# Designing a nanobody against a bacterial carrier domain-containing protein

An aspartate on a helix of the target faces serine, lysine and arginine side chains of the starting nanobody, with a hydrophobic patch beside it. The target is a bacterial carrier domain-containing protein, possibly a single domain of it.

Target sequence: MHDKLVLLFADELDVDPATLNDASSPDTVDSWDSLAAMRLVAAIETVFSVSLSARDVMRMRTIGIAREVLQAKGADI

Starting nanobody: QLQLVESGGGLVQAGGSMRLSCAASRNDGIFSIGWHRQAPGKQRELVAKILVESIIYADSVKGRFTISRDNTKNTVYLQMNSLKVEDTAVYYCAARLEDGAGPYWGQGTQVTVSS

The predicted pose of the binder on its target:
Amino acid sequence: MHDKLVLLFADELDVDPATLNDASSPDTVDSWDSLAAMRLVAAIETVFSVSLSARDVMRMRTIGIAREVLQAKGADI
Amino acid sequence: QLQLVESGGGLVQAGGSMRLSCAASRNDGIFSIGWHRQAPGKQRELVAKILVESIIYADSVKGRFTISRDNTKNTVYLQMNSLKVEDTAVYYCAARLEDGAGPYWGQGTQVTVSS
């Protein structure tokens, strides 16, 4: 709920953050389409001050994997 | 609860400028606040927002629009320069609180750009 990453996803995807968890993915969240995915990458890079490689982006199939990628890059998550 | 009131819209010639204001009923605990727009027959789209401490713009407005915030007045501004006919839309202020509450929306303000 007060998790910054979950709130970022909720804001970009226009959903209630209570409906999101680390297993959430484009398959479970209808608004998580290709355009939203591009917005999410840009938002994550800006908010967390990180650079995401194409490999990072391809790995980020769920919120949980996005959390792992950000933690590995030393983001304040 | 958060109340948002937009102002500053109207009619402007292409190439002109306009500034929108969004007065918020509080300035603390805001996770995101910014502007969306909806043209007739189109889906509502993000224009610009302040997300945490970061500013995000739609590609279509980068370099022409600037979002800013005056916390002493609980107000967020959208400065729109080099306006085009395709910028014609109802502009909405929207915000989400840090506890996840929201999004809260204003009533919208019409911006009409004439050629």

That aspartate is the target's Asp11. Numbering runs sequentially along each chain rather than by an antibody scheme, and CDR1, CDR2 and CDR3 are the nanobody's binding loops. Every structure, gain, loss and neutral effect described here is computed, not measured.

Round 1. L51N replaces the binder's Leu51 in CDR2, which rests against the target's Leu8 and Val47, while P103K replaces a CDR3 proline that grazes the target's Asp14. Predicted affinity is severely compromised, and the starting design stays. No reliable binding arrangement emerges. A polar asparagine may suit the hydrophobic patch poorly, but either mutation could be responsible.

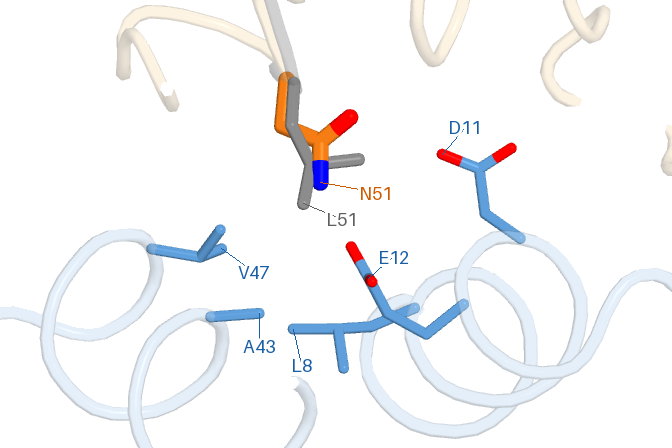
L51N near the target's Leu8 and Val47, with the old side chain gray, the new one orange and target residues blue. Here and below, any dashes link polar atoms that lie close in one sampled model; the description keeps to bonds found in a majority of the models.

Round 2. S32V removes a CDR1 hydroxyl that hydrogen-bonds to the target's Asp11. The binder bearing it is predicted to perform like the starting design, which is kept. Val32 lies against Asp11, and the binder's Arg96 loses its salt bridge there. The new packing may offset the lost polar contacts.

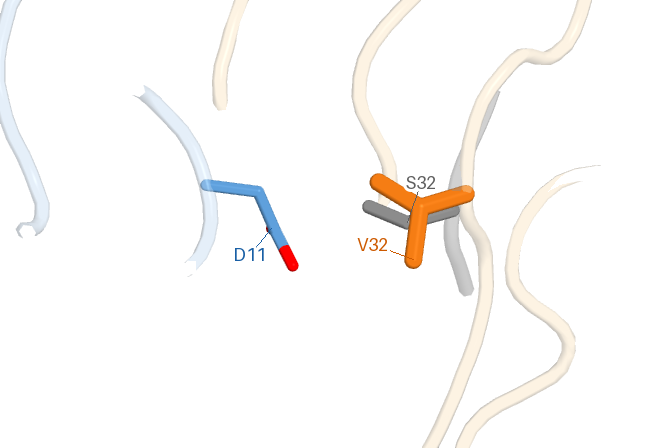
S32V beside the target's Asp11.

Round 3. F31Q replaces a CDR1 ring lying on the target's Leu7 and Leu8. Should it be adopted, the target is expected to be held more weakly, so it is dropped. The nanobody sits differently, with Gln31 just reaching the target's Asp14. Hydrophobic packing here probably helps set its orientation.

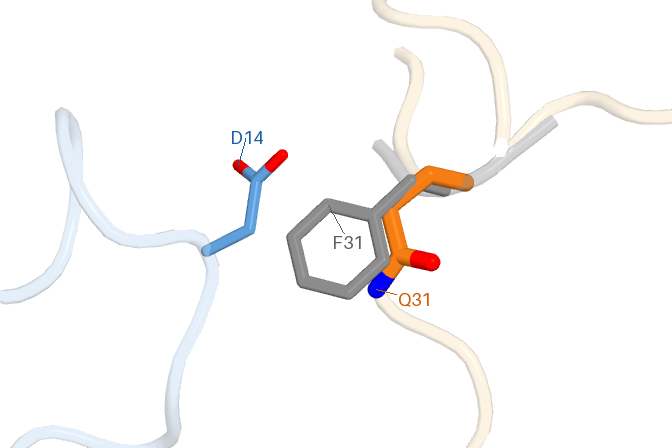
F31Q and the target's Asp14, with the old binder laid onto the new pose.

Round 4. S32N changes the serine bonded to the target's Asp11, and L51V shortens the leucine touching the target's Leu8 and Val47. With this pair, modelled binding suffers, and neither is kept. Asn32 preserves the hydrogen bond, but Val51 reaches only Val47, and the binder's Lys49 loses its salt bridge to Asp11. Either loss could explain the decline.

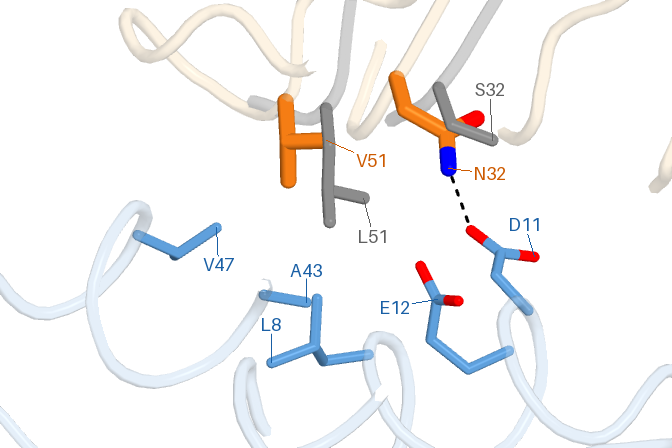
L51V and S32N with the target's Leu8, Asp11 and Val47.

Round 5. F31L replaces the ring on the target's Leu7 and Leu8, while V52L lengthens a CDR2 valine that scarcely reaches the target's Lys4 and Val47. The pair is predicted to be a large improvement and gives the best design so far. Leu31 contacts Leu7 and Asp11, and Leu52 settles against Lys4, Leu8 and Val47. Elsewhere on the binder, Leu51 gains contact with Asp11 and Arg96 pairs with Asp14, though Ser54 loses its hydrogen bond to the backbone of the target's Thr46. Fuller packing by Leu52 is a plausible cause, but neither mutation is tested alone.

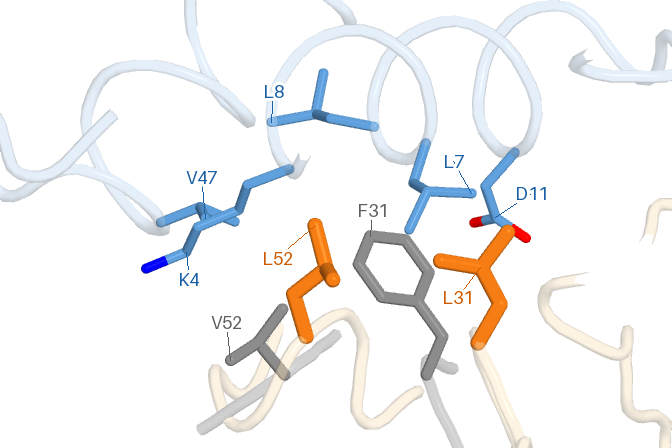
F31L and V52L with the target's Lys4, Leu7, Leu8, Asp11 and Val47.

Round 6. P103H replaces the proline that skims the target's Asp14. Computed affinity is essentially unaltered, so proline stays. His103 only brushes Asp11 and Asp14, while the binder's Arg96 gains packing against Asp11. Histidine, usually uncharged, probably offers these carboxylates little.

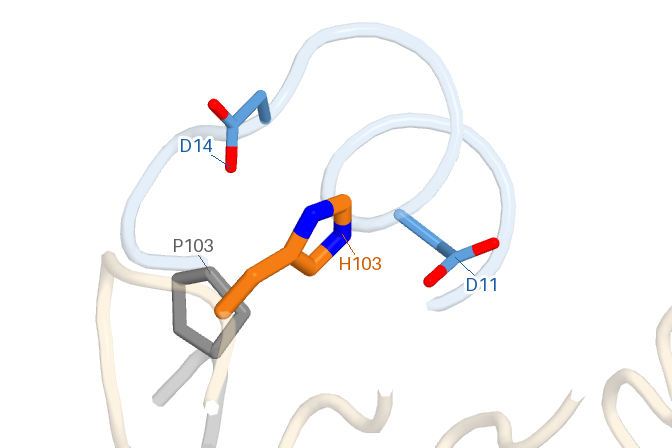
P103H near the target's Asp11 and Asp14.

Round 7. S32A removes the hydroxyl bonded to the target's Asp11, and G100S alters a CDR3 glycine at the fringe of the target's Asp16 and Pro17. The binder bearing both is predicted to underperform the best design so far and is set aside. Ala32 hardly meets Asp11, and Ser100 only grazes Pro17. The binder's Arg96, Glu98 and Ala101 gain contacts, but apparently not enough to compensate. Unlike valine, alanine may be too small to replace the hydrogen bond with packing; losing glycine's flexibility could also matter.

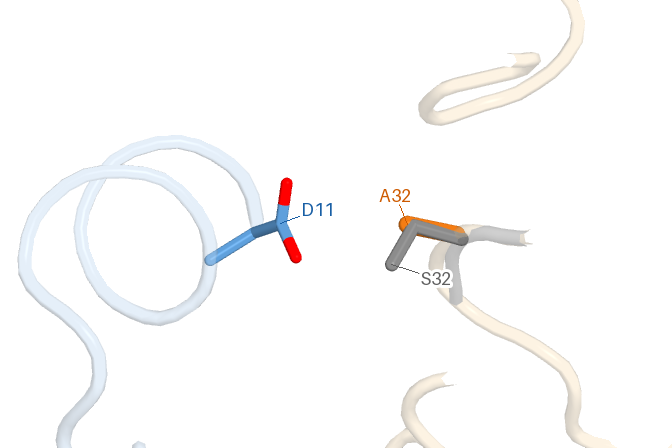
S32A beside the target's Asp11.

Round 8. S32D again changes the serine bonded to the target's Asp11, while E98R reverses a CDR3 charge loosely touching the target's His2, Leu7 and Pro17. Should both be adopted, the modelled grip will be far weaker, so they are discarded. No dependable structure of the complex results. Repulsion between the binder's Asp32 and the target's Asp11 is a reasonable suspicion, though Arg98 may contribute.

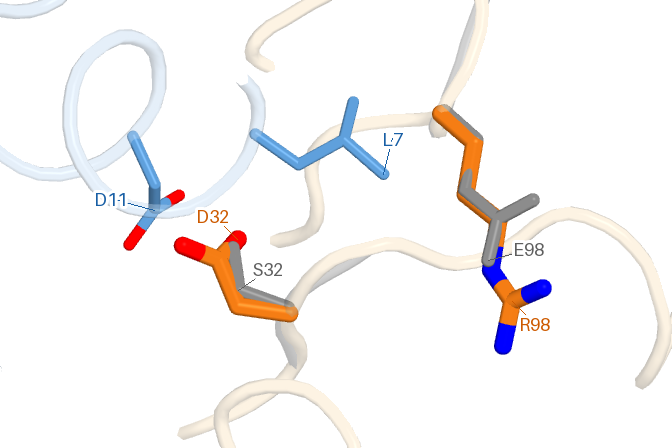
E98R and S32D near the target's Leu7 and Asp11, with the variant laid onto the earlier design's pose.

Round 9. L31R puts a positive charge in place of the leucine against the target's Leu7 and Asp11. Here predicted binding suffers, and leucine stays. Arg31 lies along Leu7, Ala10 and Asp11 and forms a salt bridge with the last, but the binder's Leu52 loses the target's Val47. The bridge may not repay that loss and the cost of stripping water from a charged group.

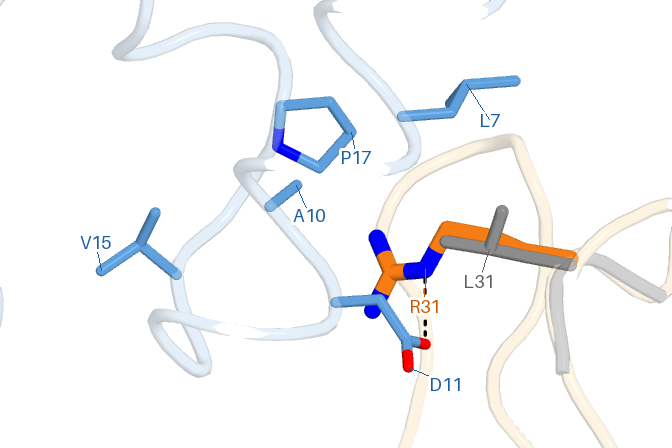
L31R with the target's Leu7, Ala10 and Asp11.

Round 10. P103R changes the proline at the edge of the target's Asp14. It is predicted to be an improvement and joins the best design so far. Arg103 forms salt bridges with Asp11 and Asp14 and hydrogen-bonds to the Asp11 backbone. The binder's Arg96 also bonds to the backbone of the target's Val15, and its Ala101 meets the target's Asp16. Arginine probably supplies reach and charge that histidine lacks. Lysine appears here only alongside L51N, so its own effect is unknown.

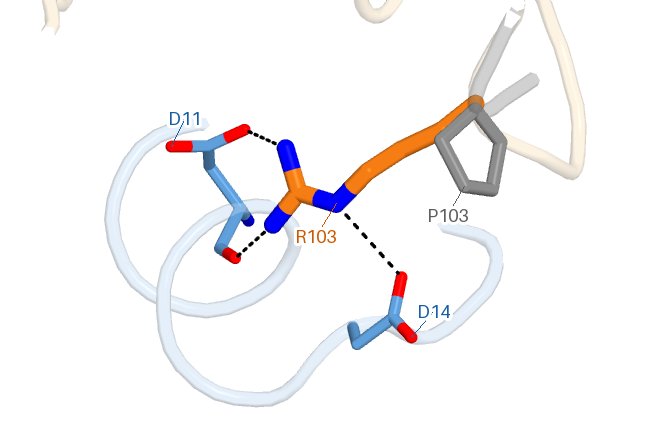
P103R with the target's Asp11 and Asp14.

Round 11. L31F restores phenylalanine where leucine now rests on the target's Leu7 alone, and I56L reshapes a CDR2 residue touching the target's Ala43. Predicted affinity is improved, and both mutations are carried forward. Phe31 covers Leu7 and Asp11, Leu56 spans Ala43 and Thr46, and the binder's Glu98 meets the target's Met1. Broader packing is the likely reason, although the credit cannot be divided.

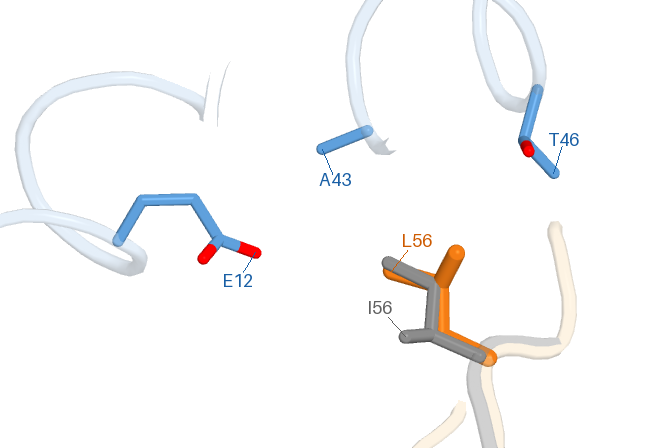
I56L with the target's Glu12, Ala43 and Thr46.

Round 12. K49M neutralizes the CDR2 lysine that forms salt bridges with the target's Asp11 and Glu12. The binder bearing it is computed to fall far short of the best design so far, so lysine stays. Met49 makes only glancing contact with either acid. Since methionine is similar in size, the missing charge is the likely cause.

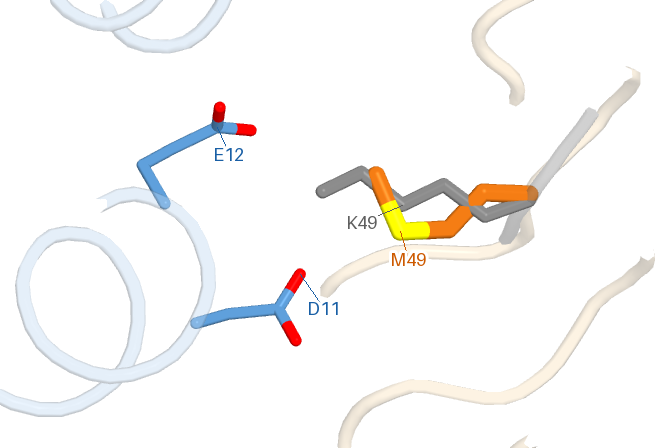
K49M near the target's Asp11 and Glu12.

Round 13. L56Y enlarges the leucine on the target's Ala43 and Thr46, and A101T enlarges the CDR3 alanine on the target's Asp16. Should they be adopted, the target is expected to be held far more weakly, so neither is kept. Tyr56 touches Ala43 and bonds to its backbone but leaves Thr46, and Thr101 finds no lasting partner. The binder's Leu52, Ser54 and Arg96 also lose packing, suggesting that extra bulk at one or both positions disturbs the fit.

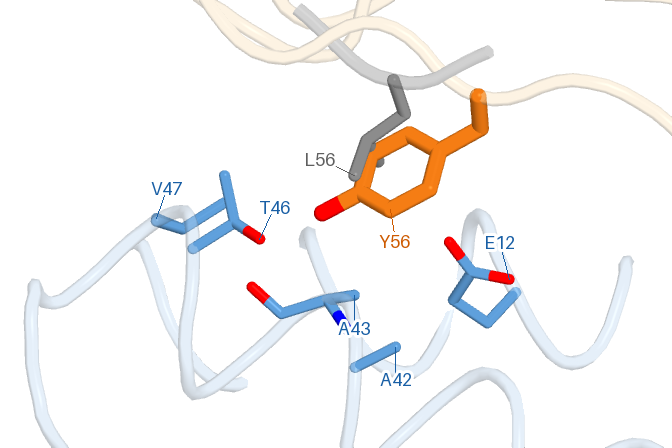
L56Y with the target's Ala43, Thr46 and Val47.

Round 14. L51P replaces the leucine against the target's Asp11 and Val47, while L56I returns isoleucine to the position over the target's Ala43 and Thr46. With these mutations, computed binding suffers, and both leucines stay. Pro51 keeps only Val47, Ile56 keeps only Ala43, and the binder's Leu52 comes away from Leu8 and Val47. Despite new contacts from the binder's Phe31 and Arg96, looser CDR2 packing probably dominates, perhaps because proline distorts the loop.

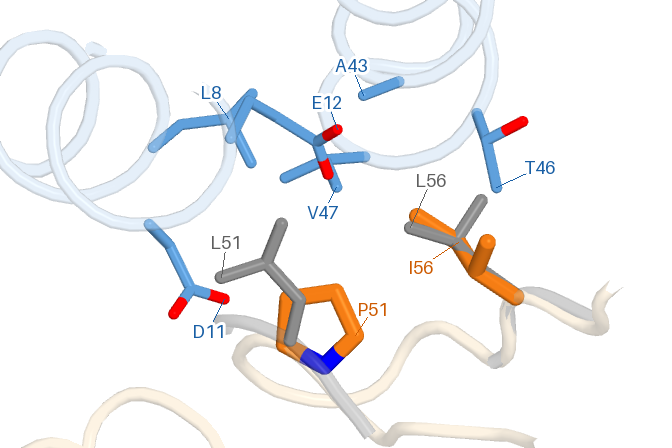
L56I and L51P with the target's Asp11, Ala43, Thr46 and Val47.

Round 15. E98M replaces the glutamate on the target's Met1, and R103I replaces the arginine paired with the target's Asp11 and Asp14. The combination is a predicted setback and is dropped. Met98 rests on the target's Leu7, Ile103 has no stable contact, and the binder's Arg96 and Ala101 release Val15 and Asp16, respectively. Given round 10, losing the arginine is the likelier cause.

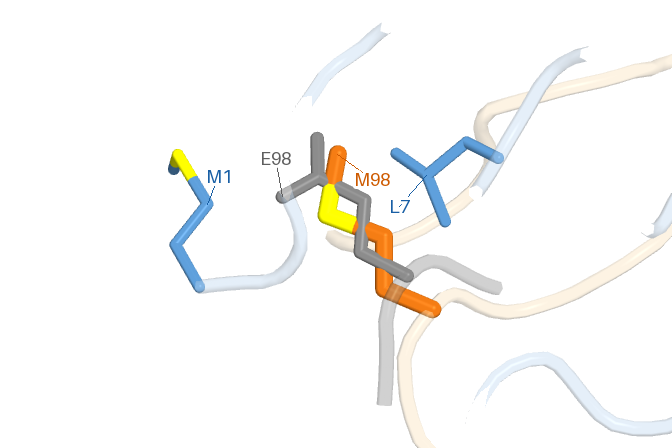
E98M near the target's Met1 and Leu7.

Round 16. L56I again changes the leucine on the target's Ala43 and Thr46. With it, R96F replaces the CDR3 arginine that touches the target's Asp11, pairs with Asp14 and bonds to the Val15 backbone. Predicted affinity is severely compromised, and neither mutation is kept. Phe96 lies against the target's Ala10, Asp11 and Pro17, Ile56 merely brushes Glu12, and the binder's Leu51 and Leu52 lose packing. A ring probably cannot replace arginine's polar contacts, though the loosened CDR2 may share the blame.

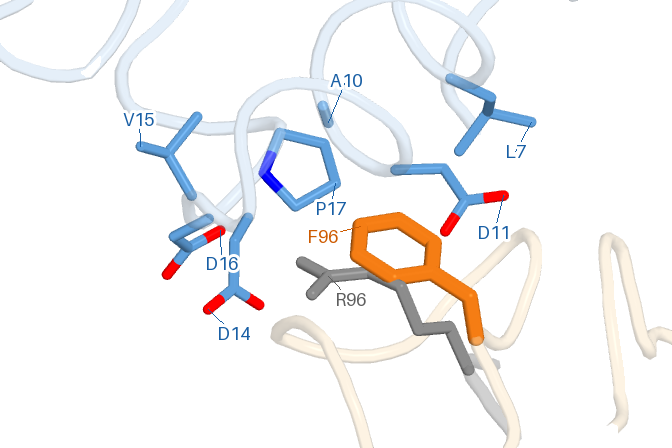
R96F with the target's Ala10, Asp11, Asp14, Val15 and Pro17.

The best design overall comes from round 11 and carries V52L, I56L and P103R, with position 31 back at phenylalanine. It is predicted to bind far better than the start, through a confidently modelled interface.

Final nanobody: QLQLVESGGGLVQAGGSMRLSCAASRNDGIFSIGWHRQAPGKQRELVAKILLESILYADSVKGRFTISRDNTKNTVYLQMNSLKVEDTAVYYCAARLEDGAGRYWGQGTQVTVSS

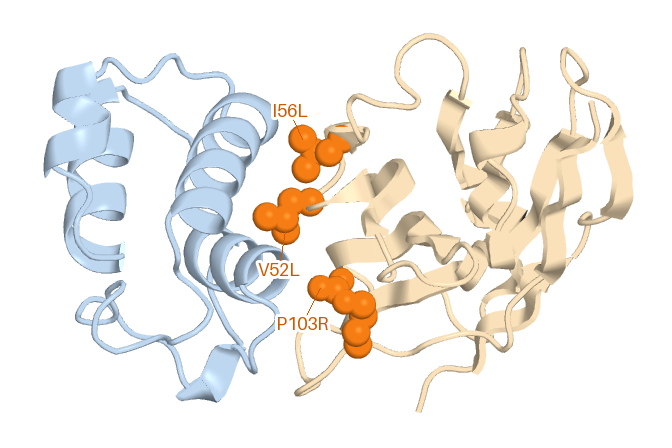
The whole final complex, with the target pale blue, the binder pale orange and side chains that differ from the start as orange spheres.

The predictions favor positive charge facing the target's Asp11, Glu12 and Asp14, supplied by the binder's Lys49, Arg96 and Arg103. Single mutations support Lys49 and Arg103, whereas the case for Arg96 rests on its contacts and a paired change. Over the target's helical surface of Leu7, Leu8, Ala43, Thr46 and Val47, they favor hydrophobic binder residues: phenylalanine or leucine at 31, and leucines at 51, 52 and 56. Binder position 32 accepts serine or, in the starting design, valine.

They disfavor neutralizing the binder's Lys49 or putting glutamine or arginine at 31. Paired mutations also caution, less certainly, against an acid at 32, shorter or polar residues at 51, and extra bulk at 56 or 101. An added salt bridge or hydrogen bond appears to help most when the neighboring hydrophobic packing survives.